Interviewer: The target is the small subunit of exodeoxyribonuclease 7 from Micrococcales, and the site is a mostly helical surface. The binder is an antibody Fv.

Target sequence: MESEGTTSEPQELPEDIQALGYEEARDQLFSIVQTLERNQSGLEESIALWERSELLARRCEQWLDGARVRLDRALERQQDVPEESSSQD

Starting design: VH: QVQLVQSGAEVKKPGASVKVSCKASGYTFTDYTIHWVRQAPGQGLEWMGYIGPNNGITKYNEKFKGKATMTSDTSASTAYMELSSLRSDDTAVYYCARSSGSAPSLDYWGQGTTVTVSS VL: DIVMTQSPSTLSASVGDRVTITCKASQSVVLYLAWYQQKPGKAPKLLISDASSLASGVPSRFSGSGSGTEFTLTISSLQPDDFATYFCQQSREAPYTFGQGTKLEIK

A model of the two together, with the target as the first chain:
């Protein structure tokens, strides 16, 4: 008897990444990319930076997805407002 | 221009509580984490914890768990730290600071709030 | 906890000198190391982030180097404004510990 195939997706981000705002996450991501492009890090150090860059990118996407939802909700409210701009008098 | 302005100095008796505020301006409050750092008289800097103001996620230095409680009010662009059950060795200057770039790269600091605990 | 140890604890120097302050970590912090300057009665000021990146508005006589467990802050030609206390801080993992500080005094 076995039915424990339940897996959560998407996997949650670590707390230190999840605490970041968009600008902070983006800035950290750019810093890592620049460091990796210089190609001056050792192998283990580069792997750690790549892993963190992926987490930061997911945080940025998370933030942008939330912003899209809020924008969609605001546009729906605007559609409910009556139009009176063409009143002739 | 980024600015963190903290509440004024406090004098408290042992056993009391104090709540320090840190009001942010000049940037979008939810974009950056807020860290708290203390400095006892004549001593170095000690990291206490952070709060992510967009979602309230906190991380505490274990030394301050049960002593410090960090909160924020995004509508007021303000972070708070409450210290409970004050003792004389809680006497220190308490700073809030914003992280930027690498966390915690603390690029903007409040002016500090002196908390004095004496009988 | 990652322990950050600065050396020396106190340094006496003259204007124009080249000074070097060392920060050692008890385990690798990769590049997650910042340097701060603090003057009496003032909040710390960020000098260096990510081991070697100069913060905005910081004079180019300040430089940082190192990775892993050993980091160095260098002031190439000491100015009167540079007499202060200097702290390193690691941000690899919480708690984000500071070094004990290095006081730079006028000789």
């Amino acid at each position: 008897m076995e039915s424990e195939g339940t897996t959560s997706e998407p996997q949650e981000l670590p707390e230190d990444i999840q605490a970041l705002g968009y600008e902070e996450a983006r800035d950290q991501l750019f810093s890592i990319v620049q460091t990796l492009e210089r190609n001056q890090s050792g192998l283990e150090e580069s792997i750690a930076l790549w892993e963190r860059s992926e987490l930061l990118a997911r945080r940025c996407e998370q933030w942008l997805d939330g912003a899209r939802v809020r924008l969609d909700r605001a546009l729906e409210r605007q559609q409910d407002v009556p139009e009176e701009s063409s009143s002739q008098d | 221009q980024v600015q963190l302005v903290q509440s004024g100095a406090e004098v408290k008796k042992p056993g009391a509580s104090v709540k320090v505020s840190c009001k942010a301006s000049g940037y979008t409050f939810t974009d950056y984490t807020i860290h708290w750092v203390r400095q006892a008289p004549g001593q170095g800097l000690e990291w206490m914890g952070y709060i992510g103001p967009n979602n309230g996620i906190t991380k505490y230095n274990e030394k301050f768990k049960g002593k410090a409680t960090m909160t924020s009010d995004t509508s007021a662009s303000t972070a708070y730290m409450e210290l409970s059950s004050l003792r004389s060795d809680d006497t220190a200057v308490y700073y809030c600071a914003r992280s930027s770039g690498s966390a915690p790269s603390l690029d903007y600091w409040g002016q500090g709030t002196t908390v004095t605990v004496s009988s | 906890d990652i322990v950050m140890t600065q050396s020396p604890s106190t340094l006496s120097a003259s204007v124009g000198d080249r000074v070097t302050i060392t920060c050692k970590a008890s385990q690798s912090v990769v590049l997650y190391l910042a340097w701060y300057q603090q003057k009496p009665g003032k909040a710390p000021k960020l000098l260096i982030s990510d081991a070697s990146s100069l913060a905005s508005g910081v004079p180019s006589r300040f430089s940082g180097s190192g990775s892993g467990t050993e980091f160095t802050l260098t002031i190439s030609s000491l100015q009167p404004d540079d007499f202060a206390t200097y702290f390193c801080q690691q941000s690899r993992e919480a708690p984000y510990t500071f070094g004990q500080g290095t006081k730079l005094e006028i000789k």

How do they meet?

Designer: The heavy chain covers target A19, L20 and the acidic D16, E23 and E24, while the light chain reaches target E45, L49 and R52. Numbering is sequential along each chain. All structures and outcomes here are computed, not measured. Each trial alters the best design so far, the template.

Interviewer: Does heavy S100Q weaken or strengthen the association?

Designer: It is predicted to weaken it. This CDR-H3 serine only grazes target E24 and D27. The glutamine variant has no reliable pose, so the cause is unclear.

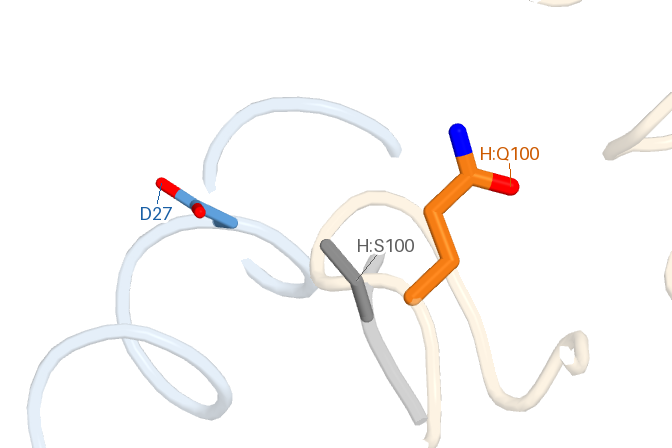
Heavy S100Q near target D27, with the old side chain gray, the new one orange and target residues blue. The close-ups each come from a single predicted structure, whose polar contacts are dashed; a bond that most other predictions lack is treated as absent in the text.

Interviewer: Does heavy T33E retain, exceed or fall short of the template's binding?

Designer: It falls short in the prediction. In CDR-H1, T33 rests against target A19 and L20 and hydrogen-bonds to E24. Glutamate cannot be placed confidently, but would plausibly repel that acid.

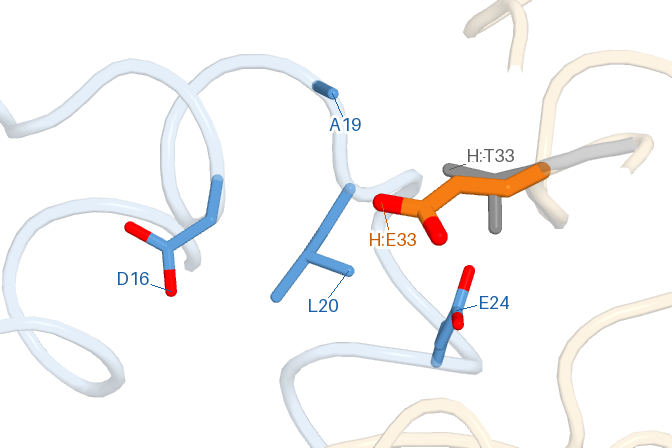
Heavy T33E laid onto the template's pose, with target D16, A19, L20 and E24.

Interviewer: Does heavy S102T reduce affinity?

Designer: No, predicted affinity seems steady. The CDR-H3 serine brushes target Q28, and threonine adds only a faint touch on S31. The template stays.

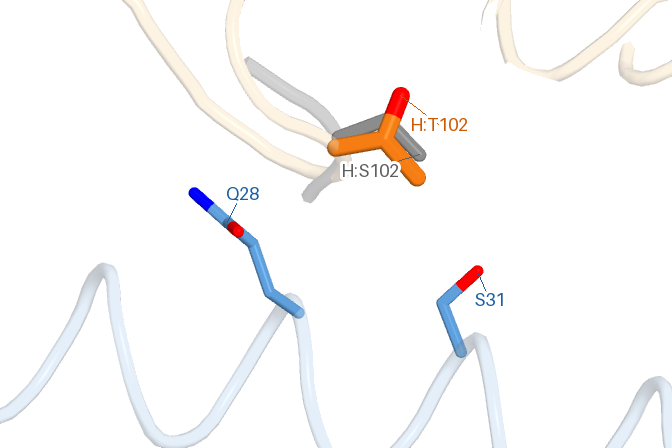
Heavy S102T with target Q28 and S31.

Interviewer: Is the association weaker or stronger with heavy S99I?

Designer: Neither, as modelled, so serine stays. Its hydrogen bond to target E24 gives way to packing, while heavy N54 gains a bond to the target A19 backbone. These changes may cancel out.

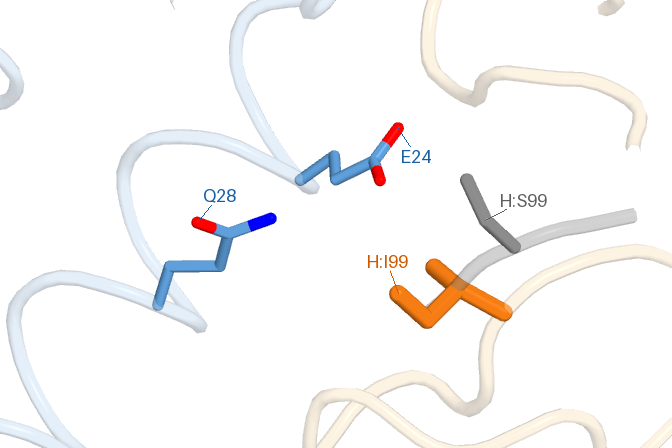
Heavy S99I with target E24 and Q28.

Interviewer: How does heavy N54W measure up to the template?

Designer: It retains the computed binding and is not adopted. Both side chains at this CDR-H2 position lie against target W63, so the large ring apparently adds little.

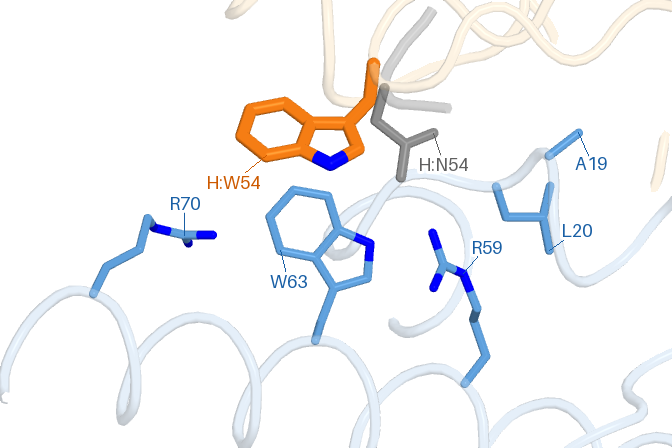
Heavy N54W with target A19, L20, R59 and W63.

Interviewer: Does heavy T33I lower affinity?

Designer: No, predicted affinity seems to increase, and this becomes the template. Isoleucine gives up the side-chain hydrogen bond to target E24 but keeps the backbone one, and nestles against A19, L20 and E24. A branched, nonpolar group probably suits that alanine and leucine patch. Hydrogen bonds also appear from heavy Y32 to target D27, and from heavy N54 to target R59 and the A19 backbone.

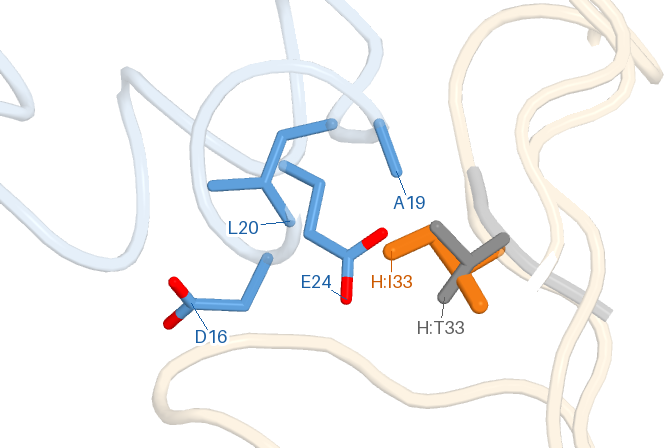
Heavy T33I with target D16, A19, L20 and E24.

Interviewer: Does heavy N54H/S100P weaken or strengthen the association?

Designer: It greatly weakens the predicted association, leaving no dependable pose. Replacing N54 may break its bonds to target A19 and R59. S100 has no stable contact, but proline could distort its loop. Neither substitution can be blamed alone.

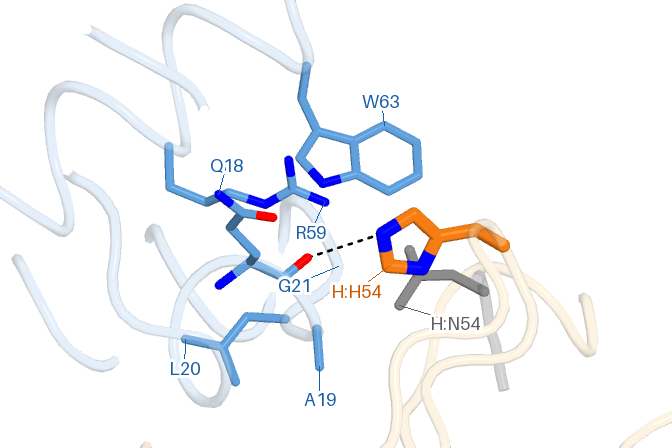
Heavy N54H with target A19, G21, R59 and W63.

Interviewer: Does heavy D31T/S102G match, exceed or fall short of the template?

Designer: Its computed binding falls far short, and its pose is uncertain. D31, in CDR-H1, presses against target E23 despite their like charges, while S102 skims target Q28 and S31. Those contacts do not explain the loss, though glycine might loosen CDR-H3.

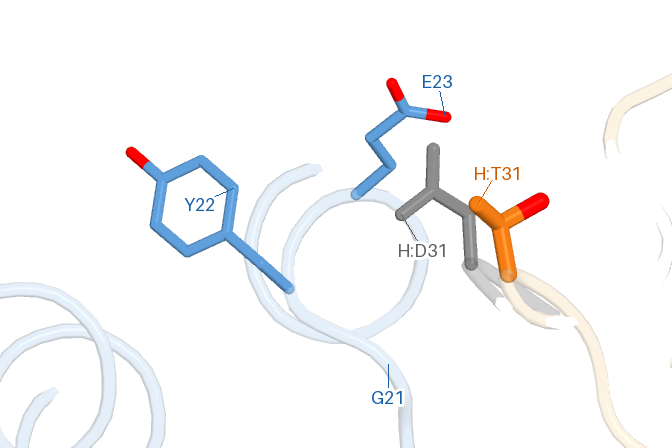
Heavy D31T with target G21, Y22 and E23.

Interviewer: Does heavy Y50K/N54Y reduce affinity?

Designer: Yes, predicted affinity seems to drop sharply. In the template's CDR-H2, Y50 lies against target D16 and A19, and N54 bonds to target A19 and R59. Disturbing both may cost the loop its hold, but there is no trustworthy pose to check.

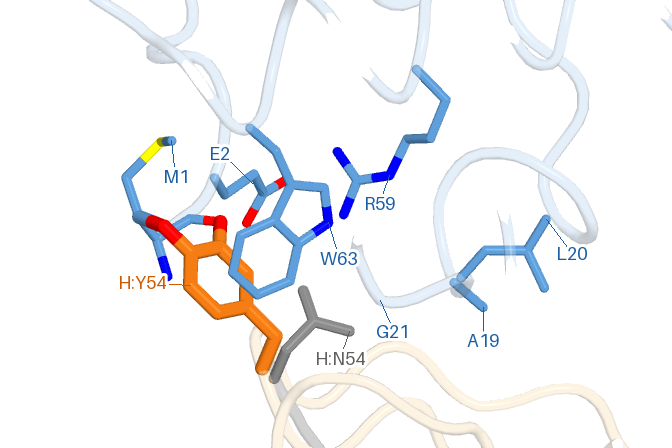
Heavy N54Y with target A19, G21, R59 and W63.

Interviewer: Does heavy I33Y loosen or tighten the association?

Designer: It is predicted to loosen it. Isoleucine fits against target A19, L20 and E24, whereas tyrosine yields no convincing pose. Its ring is probably too large for a spot that accepts threonine and isoleucine.

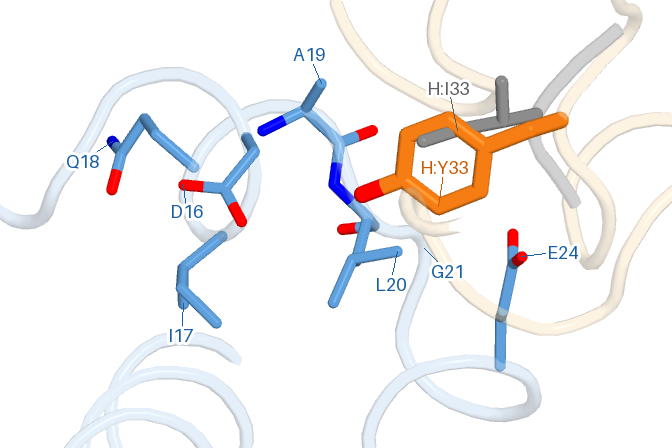
Heavy I33Y laid onto the template's pose, with target A19, L20 and E24.

Interviewer: Does heavy Y32R retain, exceed or fall short of the template's binding?

Designer: It exceeds it in the prediction and is carried forward. The CDR-H1 tyrosine contacts target E23 and E24 and bonds to D27, while arginine merely grazes E24. Heavy Y50 gains a hydrogen bond to the target D16 backbone, and heavy G101 loses its backbone bond to target Q28. The contacts hardly explain the gain, but positive charge may complement this acidic stretch.

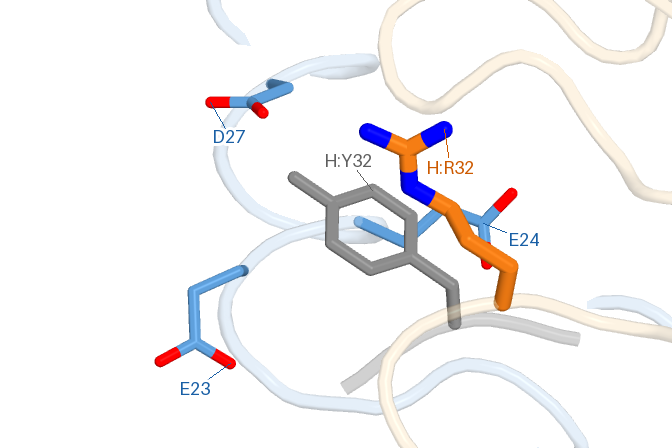
Heavy Y32R with target E23, E24 and D27.

Interviewer: Does heavy D31H cost affinity?

Designer: Yes, modelled affinity seems to decrease. Histidine replaces the like-charge pairing at target E23 with a hydrogen bond and packing. Heavy R32 gains a salt bridge to target D27, and heavy G101 regains its bond to target Q28. All this looks favorable, leaving the loss unexplained.

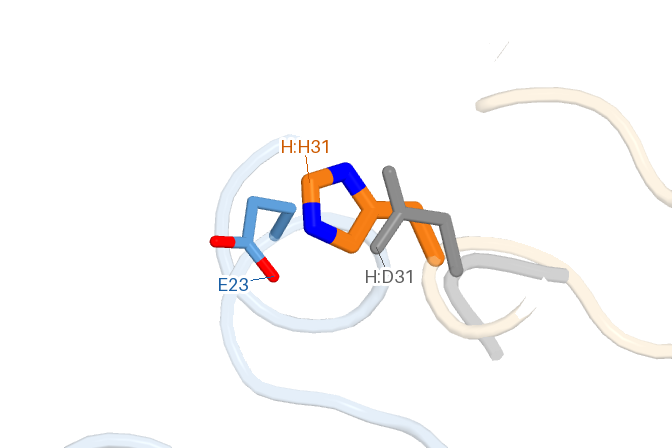
Heavy D31H with target E23.

Interviewer: Does heavy S99L weaken or strengthen the association?

Designer: It is predicted to weaken it severely. Leucine cannot make serine's hydrogen bond to target E24, and no clear pose emerges. Since isoleucine is tolerated on the starting design, leucine's shape or the changed template may matter more than that bond.

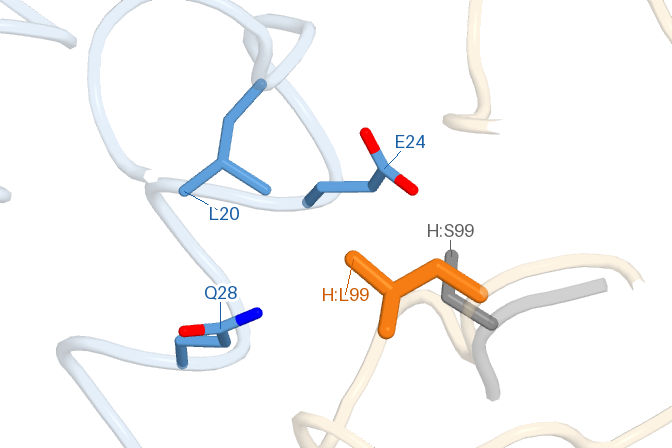
Heavy S99L with target L20, E24 and Q28.

Interviewer: How does heavy Y50I/light R92Y compare with the template?

Designer: It exceeds the template's computed binding, and both substitutions are kept. Heavy I50 packs against target D16, giving up tyrosine's bond to that backbone and its A19 contact. In CDR-L3, light R92 only brushes target A48, whereas Y92 lies against target R52 and makes a backbone hydrogen bond to it. Removing a positive charge near that arginine may help.

Elsewhere, heavy N54 meets target G21, heavy K59 meets target E15, and light Y96 hydrogen-bonds to target D16. The credit belongs to the pair, since neither is tried alone.

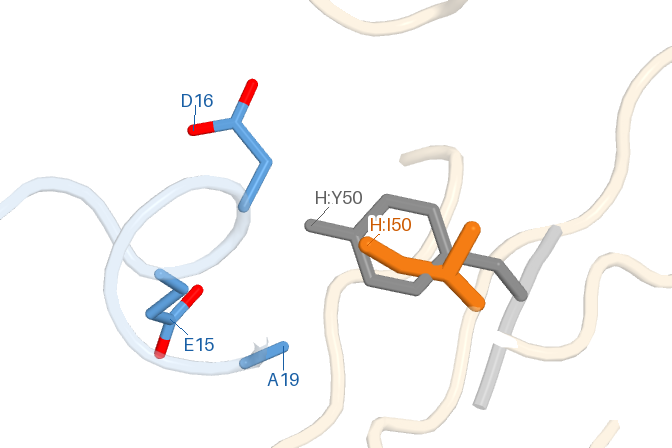
Heavy Y50I with target E15, D16 and A19.

Interviewer: Does heavy N55F reduce affinity?

Designer: Yes, predicted affinity seems to fall steeply. This CDR-H2 asparagine hydrogen-bonds to the target Q18 backbone. Phenylalanine gives no reliable pose, perhaps because it adds bulk and cannot supply that bond.

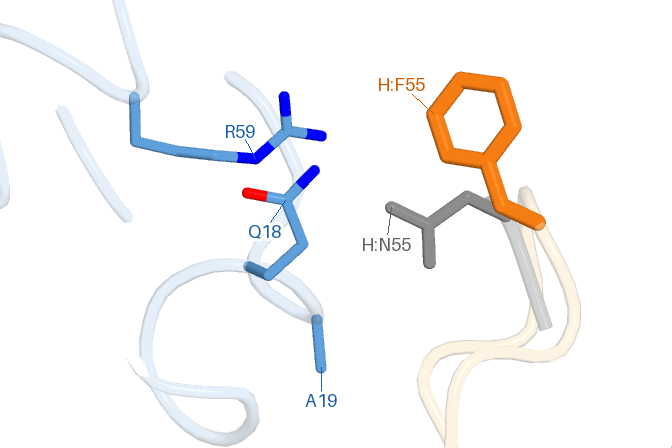
Heavy N55F laid onto the template's pose, with target Q18, A19 and R59.

Interviewer: Is the association weaker or stronger with heavy R32P/S102L?

Designer: Weaker, as modelled. Proline grazes target E24 as arginine does, but lacks its charge. Leucine trades serine's packing against target D27 for glancing contacts with D27, Q28 and S31. Heavy D31 gains contacts with target G21 and E23, while heavy N54 loses its G21 contact. Either substitution could be responsible.

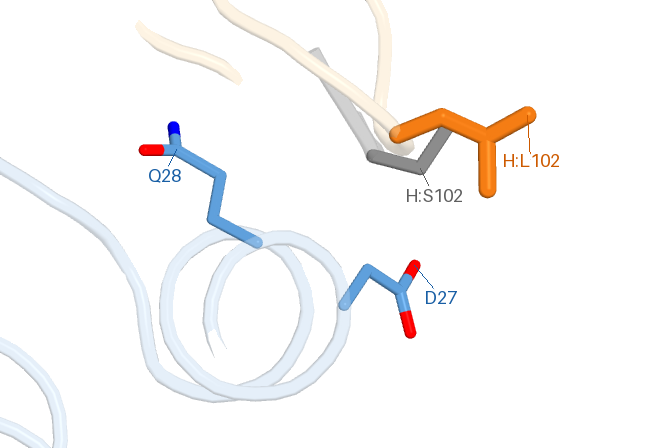
Heavy S102L with target D27 and Q28.

Interviewer: Does heavy G52N retain, exceed or fall short of the template's binding?

Designer: It falls far short in the prediction. This CDR-H2 glycine scarcely meets target A19. Asparagine bonds to the A19 backbone, but heavy N54 loses its own bond there and its contact with target G21, and heavy I50 leaves target D16. New contacts from heavy I33 to target E24 and light A94 to target D16 apparently cannot compensate. The added side chain may displace its neighbors.

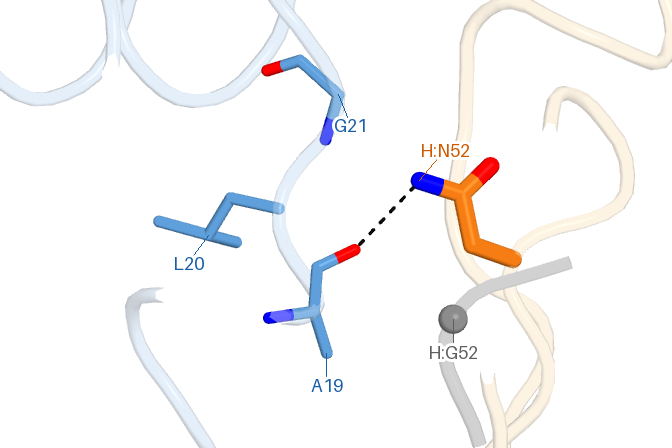
Heavy G52N with target A19, L20 and G21.

Interviewer: Which design comes out best overall?

Designer: The one carrying heavy Y32R/T33I/Y50I and light R92Y. Its predicted binding is far better than the starting design's, with moderate confidence in the interface.

Final design: VH: QVQLVQSGAEVKKPGASVKVSCKASGYTFTDRIIHWVRQAPGQGLEWMGIIGPNNGITKYNEKFKGKATMTSDTSASTAYMELSSLRSDDTAVYYCARSSGSAPSLDYWGQGTTVTVSS VL: DIVMTQSPSTLSASVGDRVTITCKASQSVVLYLAWYQQKPGKAPKLLISDASSLASGVPSRFSGSGSGTEFTLTISSLQPDDFATYFCQQSYEAPYTFGQGTKLEIK

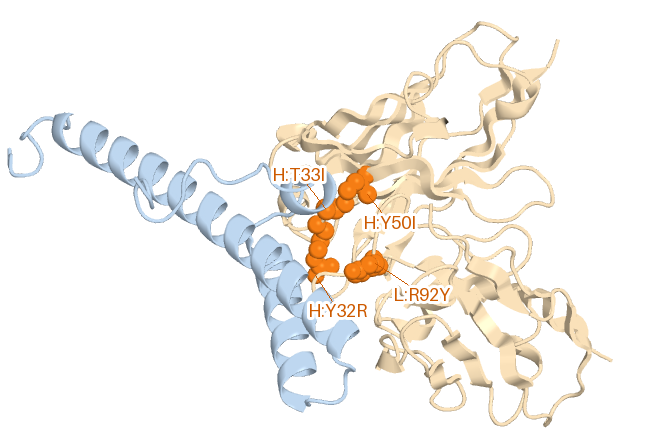
The whole final complex, with the target pale blue, the binder pale orange and side chains that differ from the start as orange spheres.

Interviewer: What does this target want from a binder?

Designer: The predictions favor a branched, nonpolar residue at heavy 33 against target A19 and L20, and arginine at heavy 32 near target E24. In CDR-H2, they favor glycine at 52 and asparagines at 54 and 55, which bond to the target backbone. Heavy I50 and light Y92 are favored together, packing against target D16 and R52 respectively. Supporting them are heavy S99 bonding to target E24, light Y96 bonding to target D16, and a salt bridge from heavy K59 to target E15.

On the heavy chain, the predictions argue against glutamate or tyrosine at 33, asparagine at 52, phenylalanine at 55, leucine at 99 and glutamine at 100. They also favor keeping heavy D31 over histidine, despite the like charge of nearby target E23.